The binder covers a largely hydrophobic, mostly helical surface of its target, a bacterial HTH merR-type domain-containing protein. Loops border this surface and offer backbone groups for hydrogen bonding.

Target sequence: MHEREHVKSRPVYVISVAAEITGLHPRTLRIYEERGLLTPVRRNRIRLYSDEDIERVRVIRQLIEAYRLNLAGVRLILEVHERLQVAHDGGDAVEWLIERILEGTRRE

Starting binder sequence: MEEEELEEELEEALEELVELFKSGGYDEEDLKEQFERIFSVLERLKEVVEEEGDEEELDDVEQQIGVFKILYKMLREYIEKNS

Structure prediction before any mutation:
């Protein structure tokens, strides 16, 4: 468990390799980083991706392809997921999401 | 005009979903009933917007449908884990 967890989070892949593994263009991975969906480690000014980062990319792709979300929608869903992991109940995550949606809709 | 009425229905349905979760006495059937209402309103809204031909607004509605589909799945899984 410790070895697997360490290896899974270990920054291993340069951007060209991460792009090959995920089937994406390197520019797409940079866009995901710019939008706050990924945070690759930098060592000696080089981006390094972990197995966890690769898996997160796969989730992002699934949300886009299966649910037709744009990147703003993906970020919203990833935030709800995180809130559900730490909440005592799902109510706080649901309320947070609904407030974001209603803020985009004016009651005029 | 029909669009504005559907948007109001959606807001009411979303407020009821928040109230359901805050009550603490809900189960999967309660969740299913609430989401069926939300999807019904969103699908009718999509039809109205498609007829009007506003592609930006149609995209926004389709984004909302996608968000609520995955939210429903996430909440069902959450209830199963915590039951």
């Amino acid at each position: 468990m410790h070895e697997r967890e360490h290896v899974k989070s270990r920054p291993v892949y340069v951007i060209s390799v991460a792009a090959e593994i995920t089937g994406l263009h390197p520019r797409t991975l940079r866009i995901y980083e710019e939008r706050g969906l990924l945070t690759p480690v930098r060592r000696n000014r080089i981006r390094l991706y972990s197995d966890e980062d690769i898996e997160r990319v796969r989730v992002i792709r699934q949300l886009i392809e299966a649910y037709r979300l744009n990147l703003a929608g993906v970020r919203l869903i990833l935030e709800v997921h995180e809130r559900l992991q730490v909440a005592h109940d799902g109510g706080d995550a649901v309320e947070w999401l609904i407030e974001r949606i209603l803020e985009g809709t004016r009651r005029e | 005009m029909e669009e504005e009425e559907l948007e109001e229905e959606l807001e009411e349905a979303l407020e009821e979903l928040v109230e359901l979760f805050k009550s603490g006495g809900y189960d999967e059937e309660d969740l299913k009933e609430q989401f069926e209402r939300i999807f019904s309103v969103l699908e009718r809204l999509k039809e109205v917007v498609e007829e009007e031909g506003d592609e930006e607004e149609l995209d926004d509605v389709e984004q909302q449908i996608g968000v609520f589909k995955i939210l429903y799945k996430m909440l069902r899984e959450y209830i199963e884990k915590n039951s």

The starting design, an 83-residue minibinder, lays its first helix along target G90 to L102, while its third helix runs from the target's R68 to N70 loop to the loop around G90. All structures and binding outcomes here are computational estimates, and none has been measured. Each candidate makes one substitution in the binder and is compared with the incumbent, the best design so far.

## Position 14: phenylalanine

Binder L14, in the first helix, rests against target I98. Is the L14->F variant predicted to bind less or more avidly than the starting design?

Less avidly, so the substitution is dropped. The binder adopts a different pose, with F14 against target V80 and R83. The ring may be too bulky for the space beside I98.

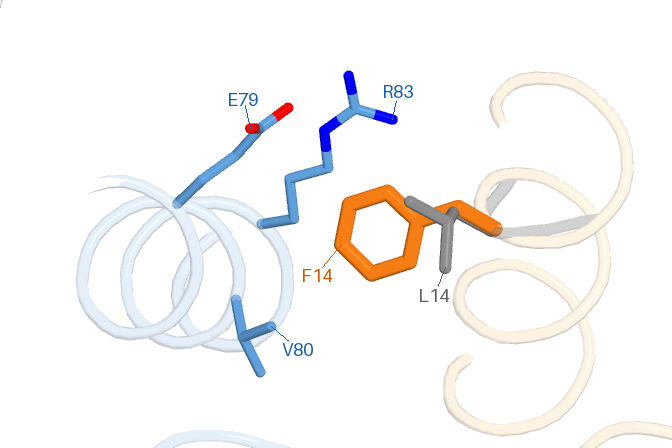
L14->F near target E79, V80 and R83, with the old binder overlaid on the new pose, the old side chain gray, the new one orange and target residues blue. Throughout, dashed lines are the polar contacts of just the one model drawn; some don't hold up in repeat predictions, and the text doesn't count them.

## Position 74: lysine

Binder M74, in the third helix, nestles among target I77, V80, H81 and L84. Is the M74->K variant expected to bind less well than the incumbent?

Yes, less well, and methionine stays. The pose changes, taking K74 to target L97 and I101. A charged tip is probably hard to bury in the mostly nonpolar patch that methionine fills.

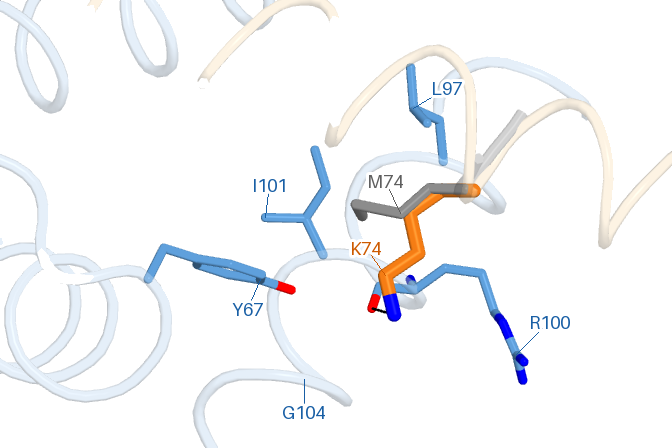
M74->K near target L97 and I101, with the old binder overlaid on the new pose.

## Position 75: phenylalanine

Binder L75, in the third helix, touches target L84 and V94. Is the modelled interaction likely to be reinforced by L75->F?

No, it is likely undermined, so leucine remains. F75 keeps L84 but loses V94, while binder L71 picks up target I77 and V80. The flat ring seems to bridge L84 and V94 poorly, and the added contacts evidently do not compensate.

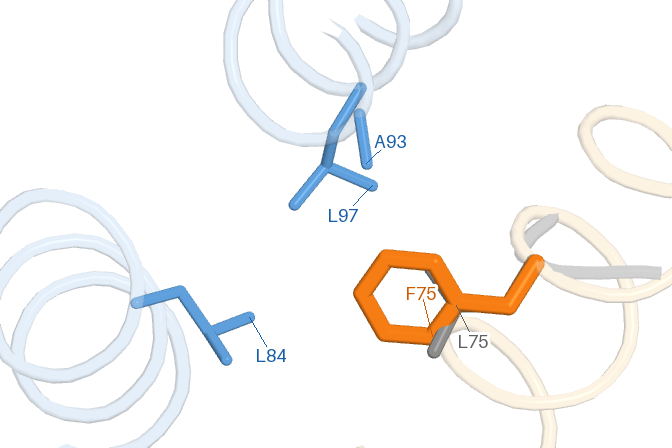
L75->F near target L84, A93 and L97.

## Position 75: tyrosine

L75->Y replaces the same leucine, between target L84 and V94, with a hydroxyl-bearing ring. Is the binder predicted to bind better with it?

No, worse, and the incumbent stands. The variant cannot be placed reliably on the target, so its contacts are unknown. Together with phenylalanine, it suggests that aromatic bulk fits badly here.

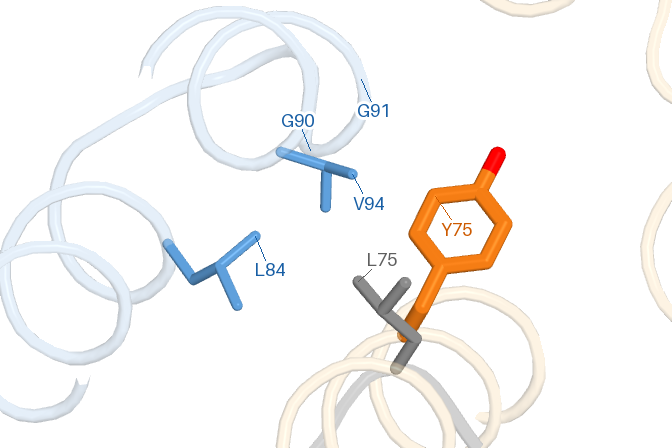
L75->Y near target L84, G90, G91 and V94.

## Position 11: phenylalanine

Binder E11, in the first helix, lies against target L102. Does E11->F make the binder less effective in the prediction?

No, it is about equally effective, and the incumbent is retained. F11 also touches L102. This spot at the edge of the interface may be too exposed to reward a larger hydrophobic group.

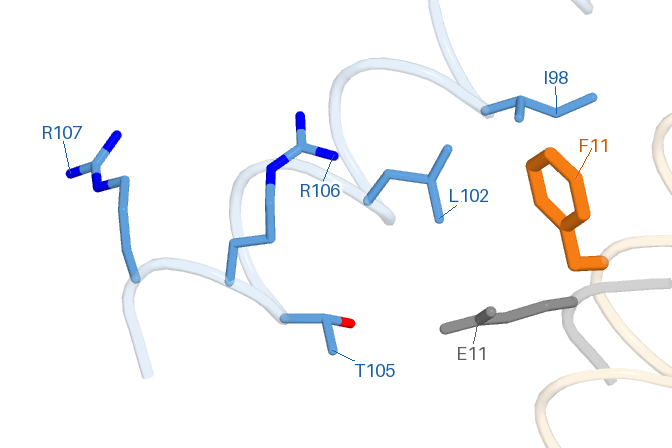
E11->F near target I98, L102, T105 and R106.

## Position 74: valine

M74->V shortens the binder side chain that reaches target I77, V80, H81 and L84. Should the variant be expected to bind less or more avidly?

Less avidly, so M74 stays. No dependable pose emerges, which leaves the reason tentative. Valine is nonpolar but probably too short to span the patch. With the lysine result, this suggests a need for both reach and hydrophobicity.

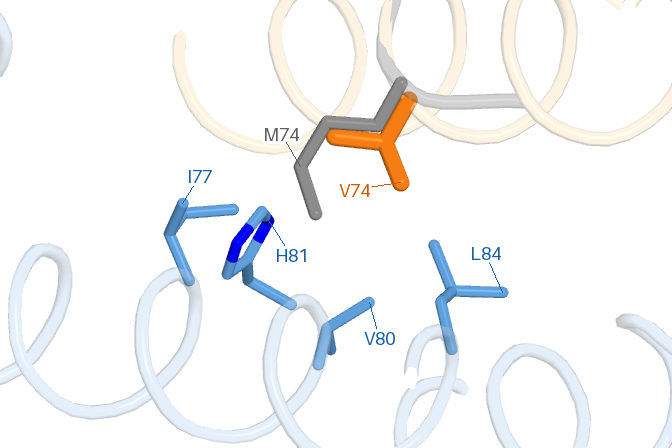
M74->V near target I77, V80, H81 and L84, with the variant overlaid on the earlier design's pose.

## Position 70: valine

Binder I70, in the third helix, sits against target L63, Y67 and I77. Is the I70->V variant predicted to bind less well than the incumbent?

No, far better, and it becomes the incumbent, carrying V70 forward. Valine touches the same target residues, so the contacts alone do not explain the gain. Losing a methylene group may relieve crowding while preserving a branched, nonpolar surface.

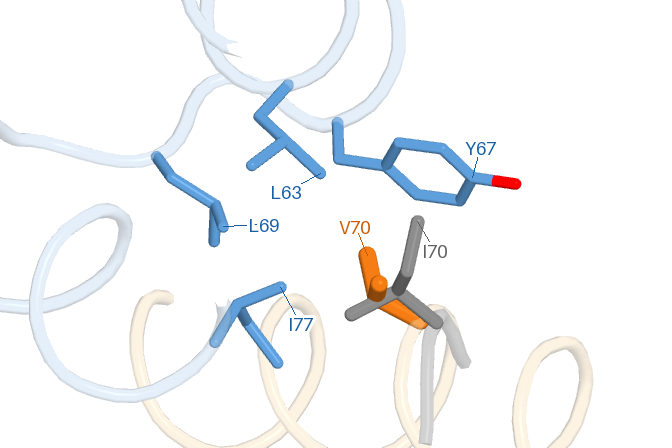
I70->V near target L63, Y67, L69 and I77.

## Position 71: tryptophan

Binder L71, in the middle of the third helix's contact face, meets target L97. Is L71->W likely to reinforce the computed interaction?

No, it is likely to undermine it severely, and leucine is kept. The variant has no trustworthy placement. Plausibly, the large indole ring cannot fit between helices that already lie close together.

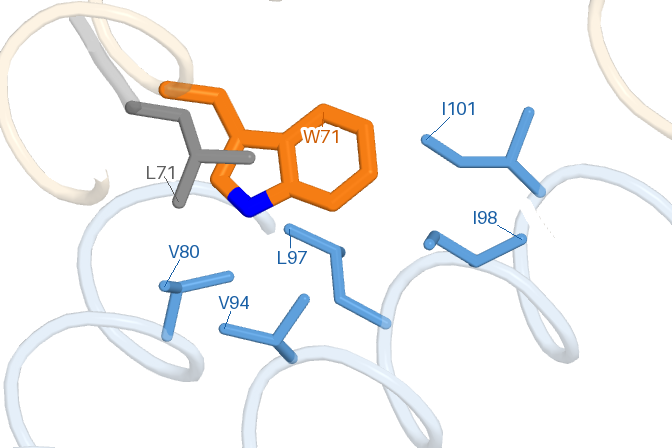
L71->W near target V80, V94, L97, I98 and I101.

## Position 63: alanine

Binder Q63, in the third helix, lies against target L69 and N70. It hydrogen-bonds to the backbone of target R68 and N70, and to N70's side chain. Does the model have the binder binding better with Q63->A?

No, far worse, so Q63 remains. A63 only grazes the loop, and binder V67 trades target L97 for L69, G73 and I77. Alanine's methyl group cannot replace the amide's hydrogen bonds, which probably anchor this end of the helix.

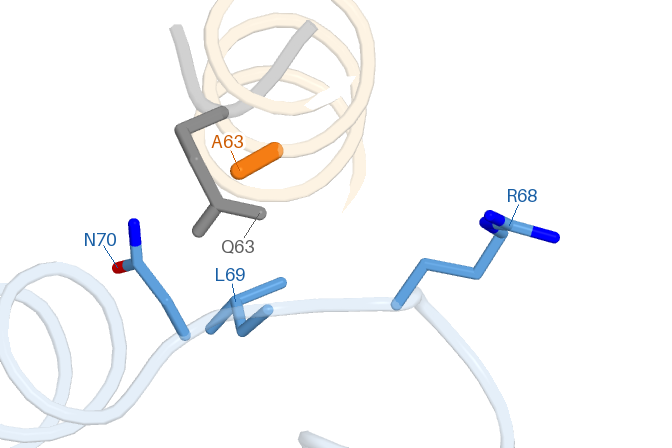
Q63->A near target R68, L69 and N70.

## Position 66: tyrosine

Binder G66, in the third helix, makes only faint contact with target Y67 and L69. Is G66->Y expected to render the binder less effective?

Yes, much less effective, and glycine stays. Y66 does press against Y67 and L69, but the binder takes a different pose. Glycine may allow a close approach that a large ring blocks, so fuller local contact need not improve the whole interface.

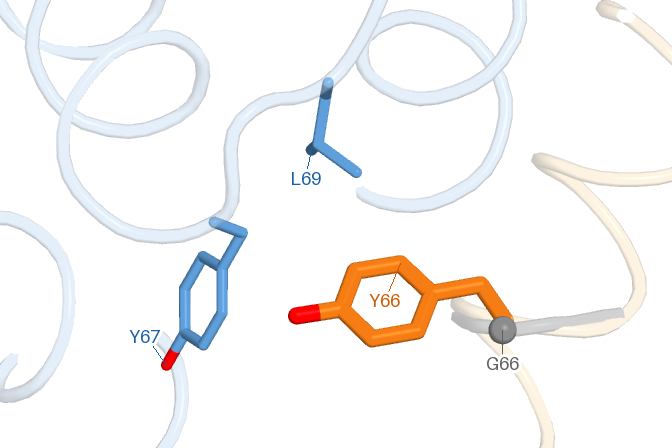
G66->Y near target Y67 and L69, with the old binder overlaid on the new pose.

## Position 67: proline

Binder V67, within the third helix, contacts target L97. Would the V67->P variant be predicted to bind less or more avidly?

Far less avidly, and it is discarded. Its position on the target is uncertain. Proline lacks the backbone NH needed for helical hydrogen bonding, so it may distort the helix that carries much of the interface.

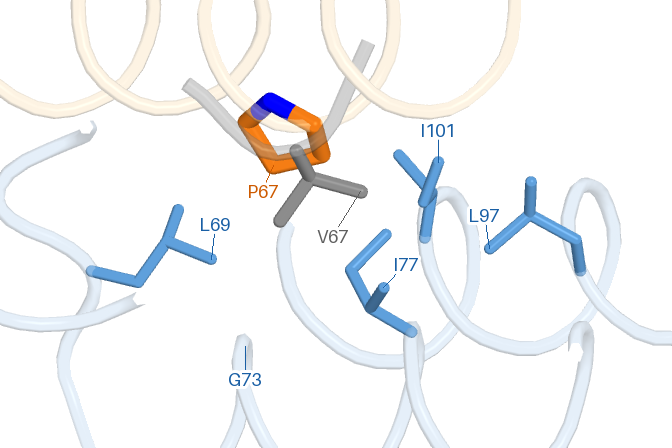
V67->P near target L69, G73, I77, L97 and I101.

## Position 75: aspartate

L75->D puts an acidic group in place of the binder leucine touching target L84 and V94. Is this variant computed to bind less well?

Yes, far less well, and L75 is retained. No reliable pose is found. Burying a carboxylate between nonpolar residues would be costly, and the aromatic variants suggest that shape matters here as well as polarity.

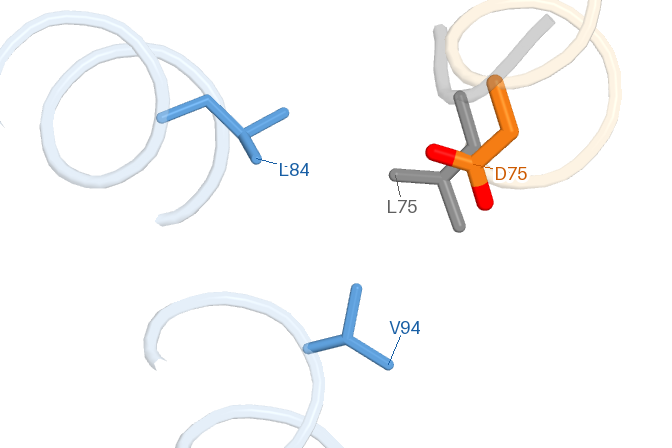
L75->D near target L84 and V94.

## Position 21: tyrosine

Binder F21, in the first helix, covers target G90, G91 and V94. Is the predicted interaction likely to be strengthened by F21->Y?

No, it is likely weakened, so the incumbent holds. Y21 touches the same residues, and binder Y78 gains a hydrogen bond to the backbone of target A87. These contacts do not account for the decline, though the added hydroxyl may be awkward to accommodate so near the target's backbone.

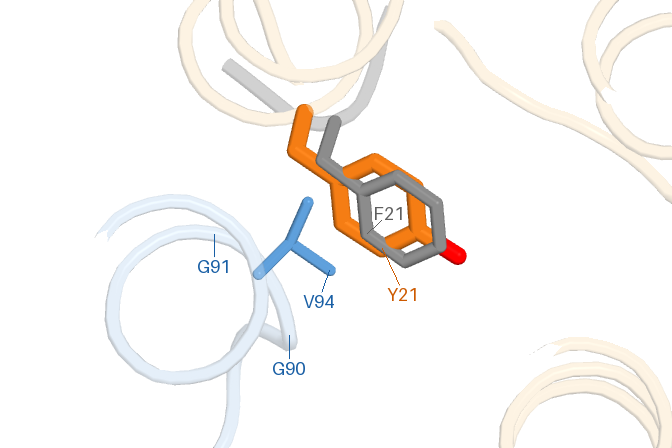
F21->Y near target G90, G91 and V94.

## Position 70: asparagine

Binder V70 fits against target L63, Y67 and I77. Is better binding predicted with V70->N?

No, far worse binding, and valine stays. The binder shifts to another pose, where its N70 merely brushes target G104 and T105. Asparagine is close to valine in size, so its polar amide is the likely mismatch. This site seems to need a side chain that is nonpolar as well as compact.

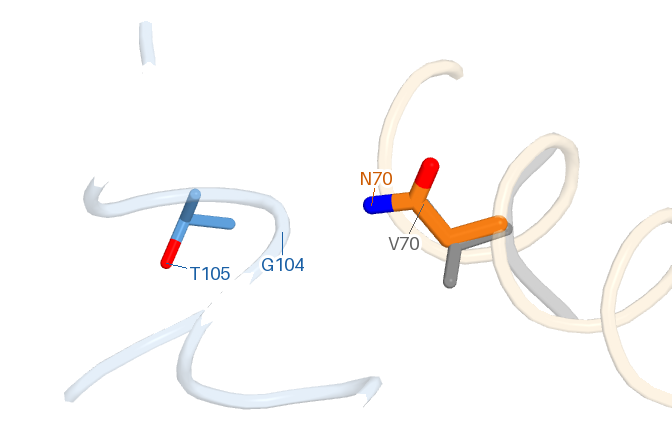
V70->N near target G104 and T105, with the old binder overlaid on the new pose.

## Position 14: isoleucine

L14->I swaps the binder leucine beside target I98 for its isomer. Does this leave the binder less effective in the model?

Yes, far less effective, so L14 remains. I14 still touches I98, but binder M74 loses target I77. That modest change hardly explains so large a drop. Branching nearer the backbone may disturb the helix packing, and since phenylalanine also fares worse, leucine's particular shape seems important.

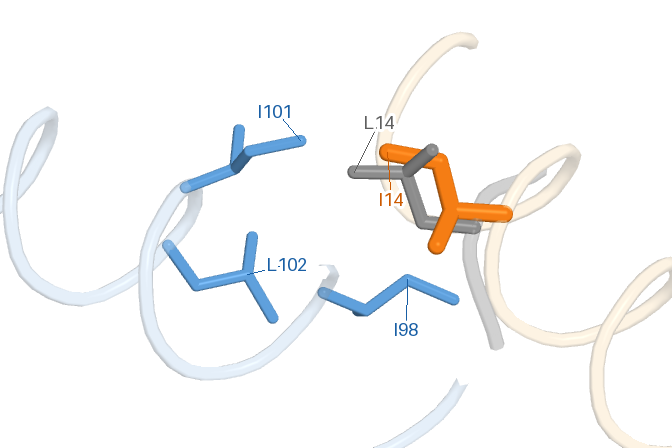
L14->I near target I98, I101 and L102.

## Position 21: methionine

F21->M replaces the binder ring lying over target G90, G91 and V94 with a flexible chain. Is the variant expected to bind less or more avidly than the incumbent?

More avidly, and it becomes the incumbent. M21 keeps G90 and V94 but gives up G91. Neighbouring binder K22 now leans against target G91 and E95 and gains a salt bridge to D92. The slimmer side chain may let K22 settle closer, which would also fit the poorer result with bulkier tyrosine.

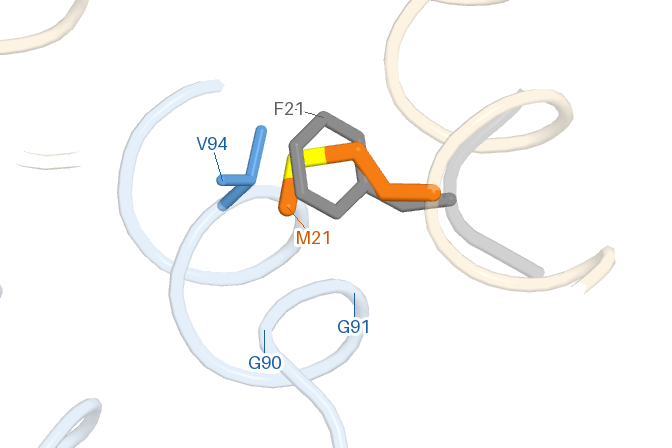
F21->M near target G90, G91 and V94.

## What this target wants

The best design overall combines I70->V and F21->M. It is predicted to bind far better than the starting design, and its interface is modelled with confidence.

Final binder sequence: MEEEELEEELEEALEELVELMKSGGYDEEDLKEQFERIFSVLERLKEVVEEEGDEEELDDVEQQIGVFKVLYKMLREYIEKNS

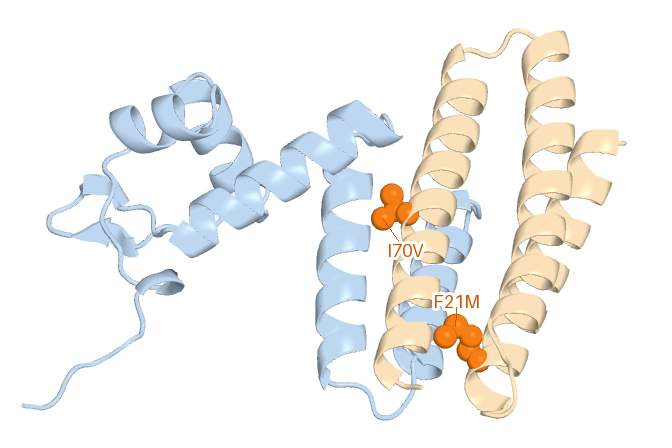
The final complex, with the target pale blue, the binder pale orange and the side chains that differ from the start as orange spheres.

The predictions favor closely fitted, nonpolar side chains on the binder's third helix: compact V70 against target L63, Y67 and I77, long M74 across I77, V80, H81 and L84, L71 against L97, and L75 between L84 and V94. On the first helix they favor L14 beside target I98 and flexible M21 over G90 and V94. Binder L17, V18 and F68 also line the modelled interface, though none is varied here.

Polar contacts belong around the rim. The predictions favor keeping binder Q63 hydrogen-bonded to the target's R68 to N70 loop. The final model also has binder Y78 bonded to the backbone of target G90, binder K22 paired with target D92 and E95, and binder E11 paired with target R106, although position 11 tolerates phenylalanine in the starting design.

The predictions argue against aromatic bulk at binder positions 14, 21, 66, 71 and 75, polar or charged groups at 70, 74 and 75, and proline at 67. Even conservative changes, such as isoleucine at 14 or valine at 74, fare worse, so each hydrophobic side chain needs the length and branching that suit its own patch.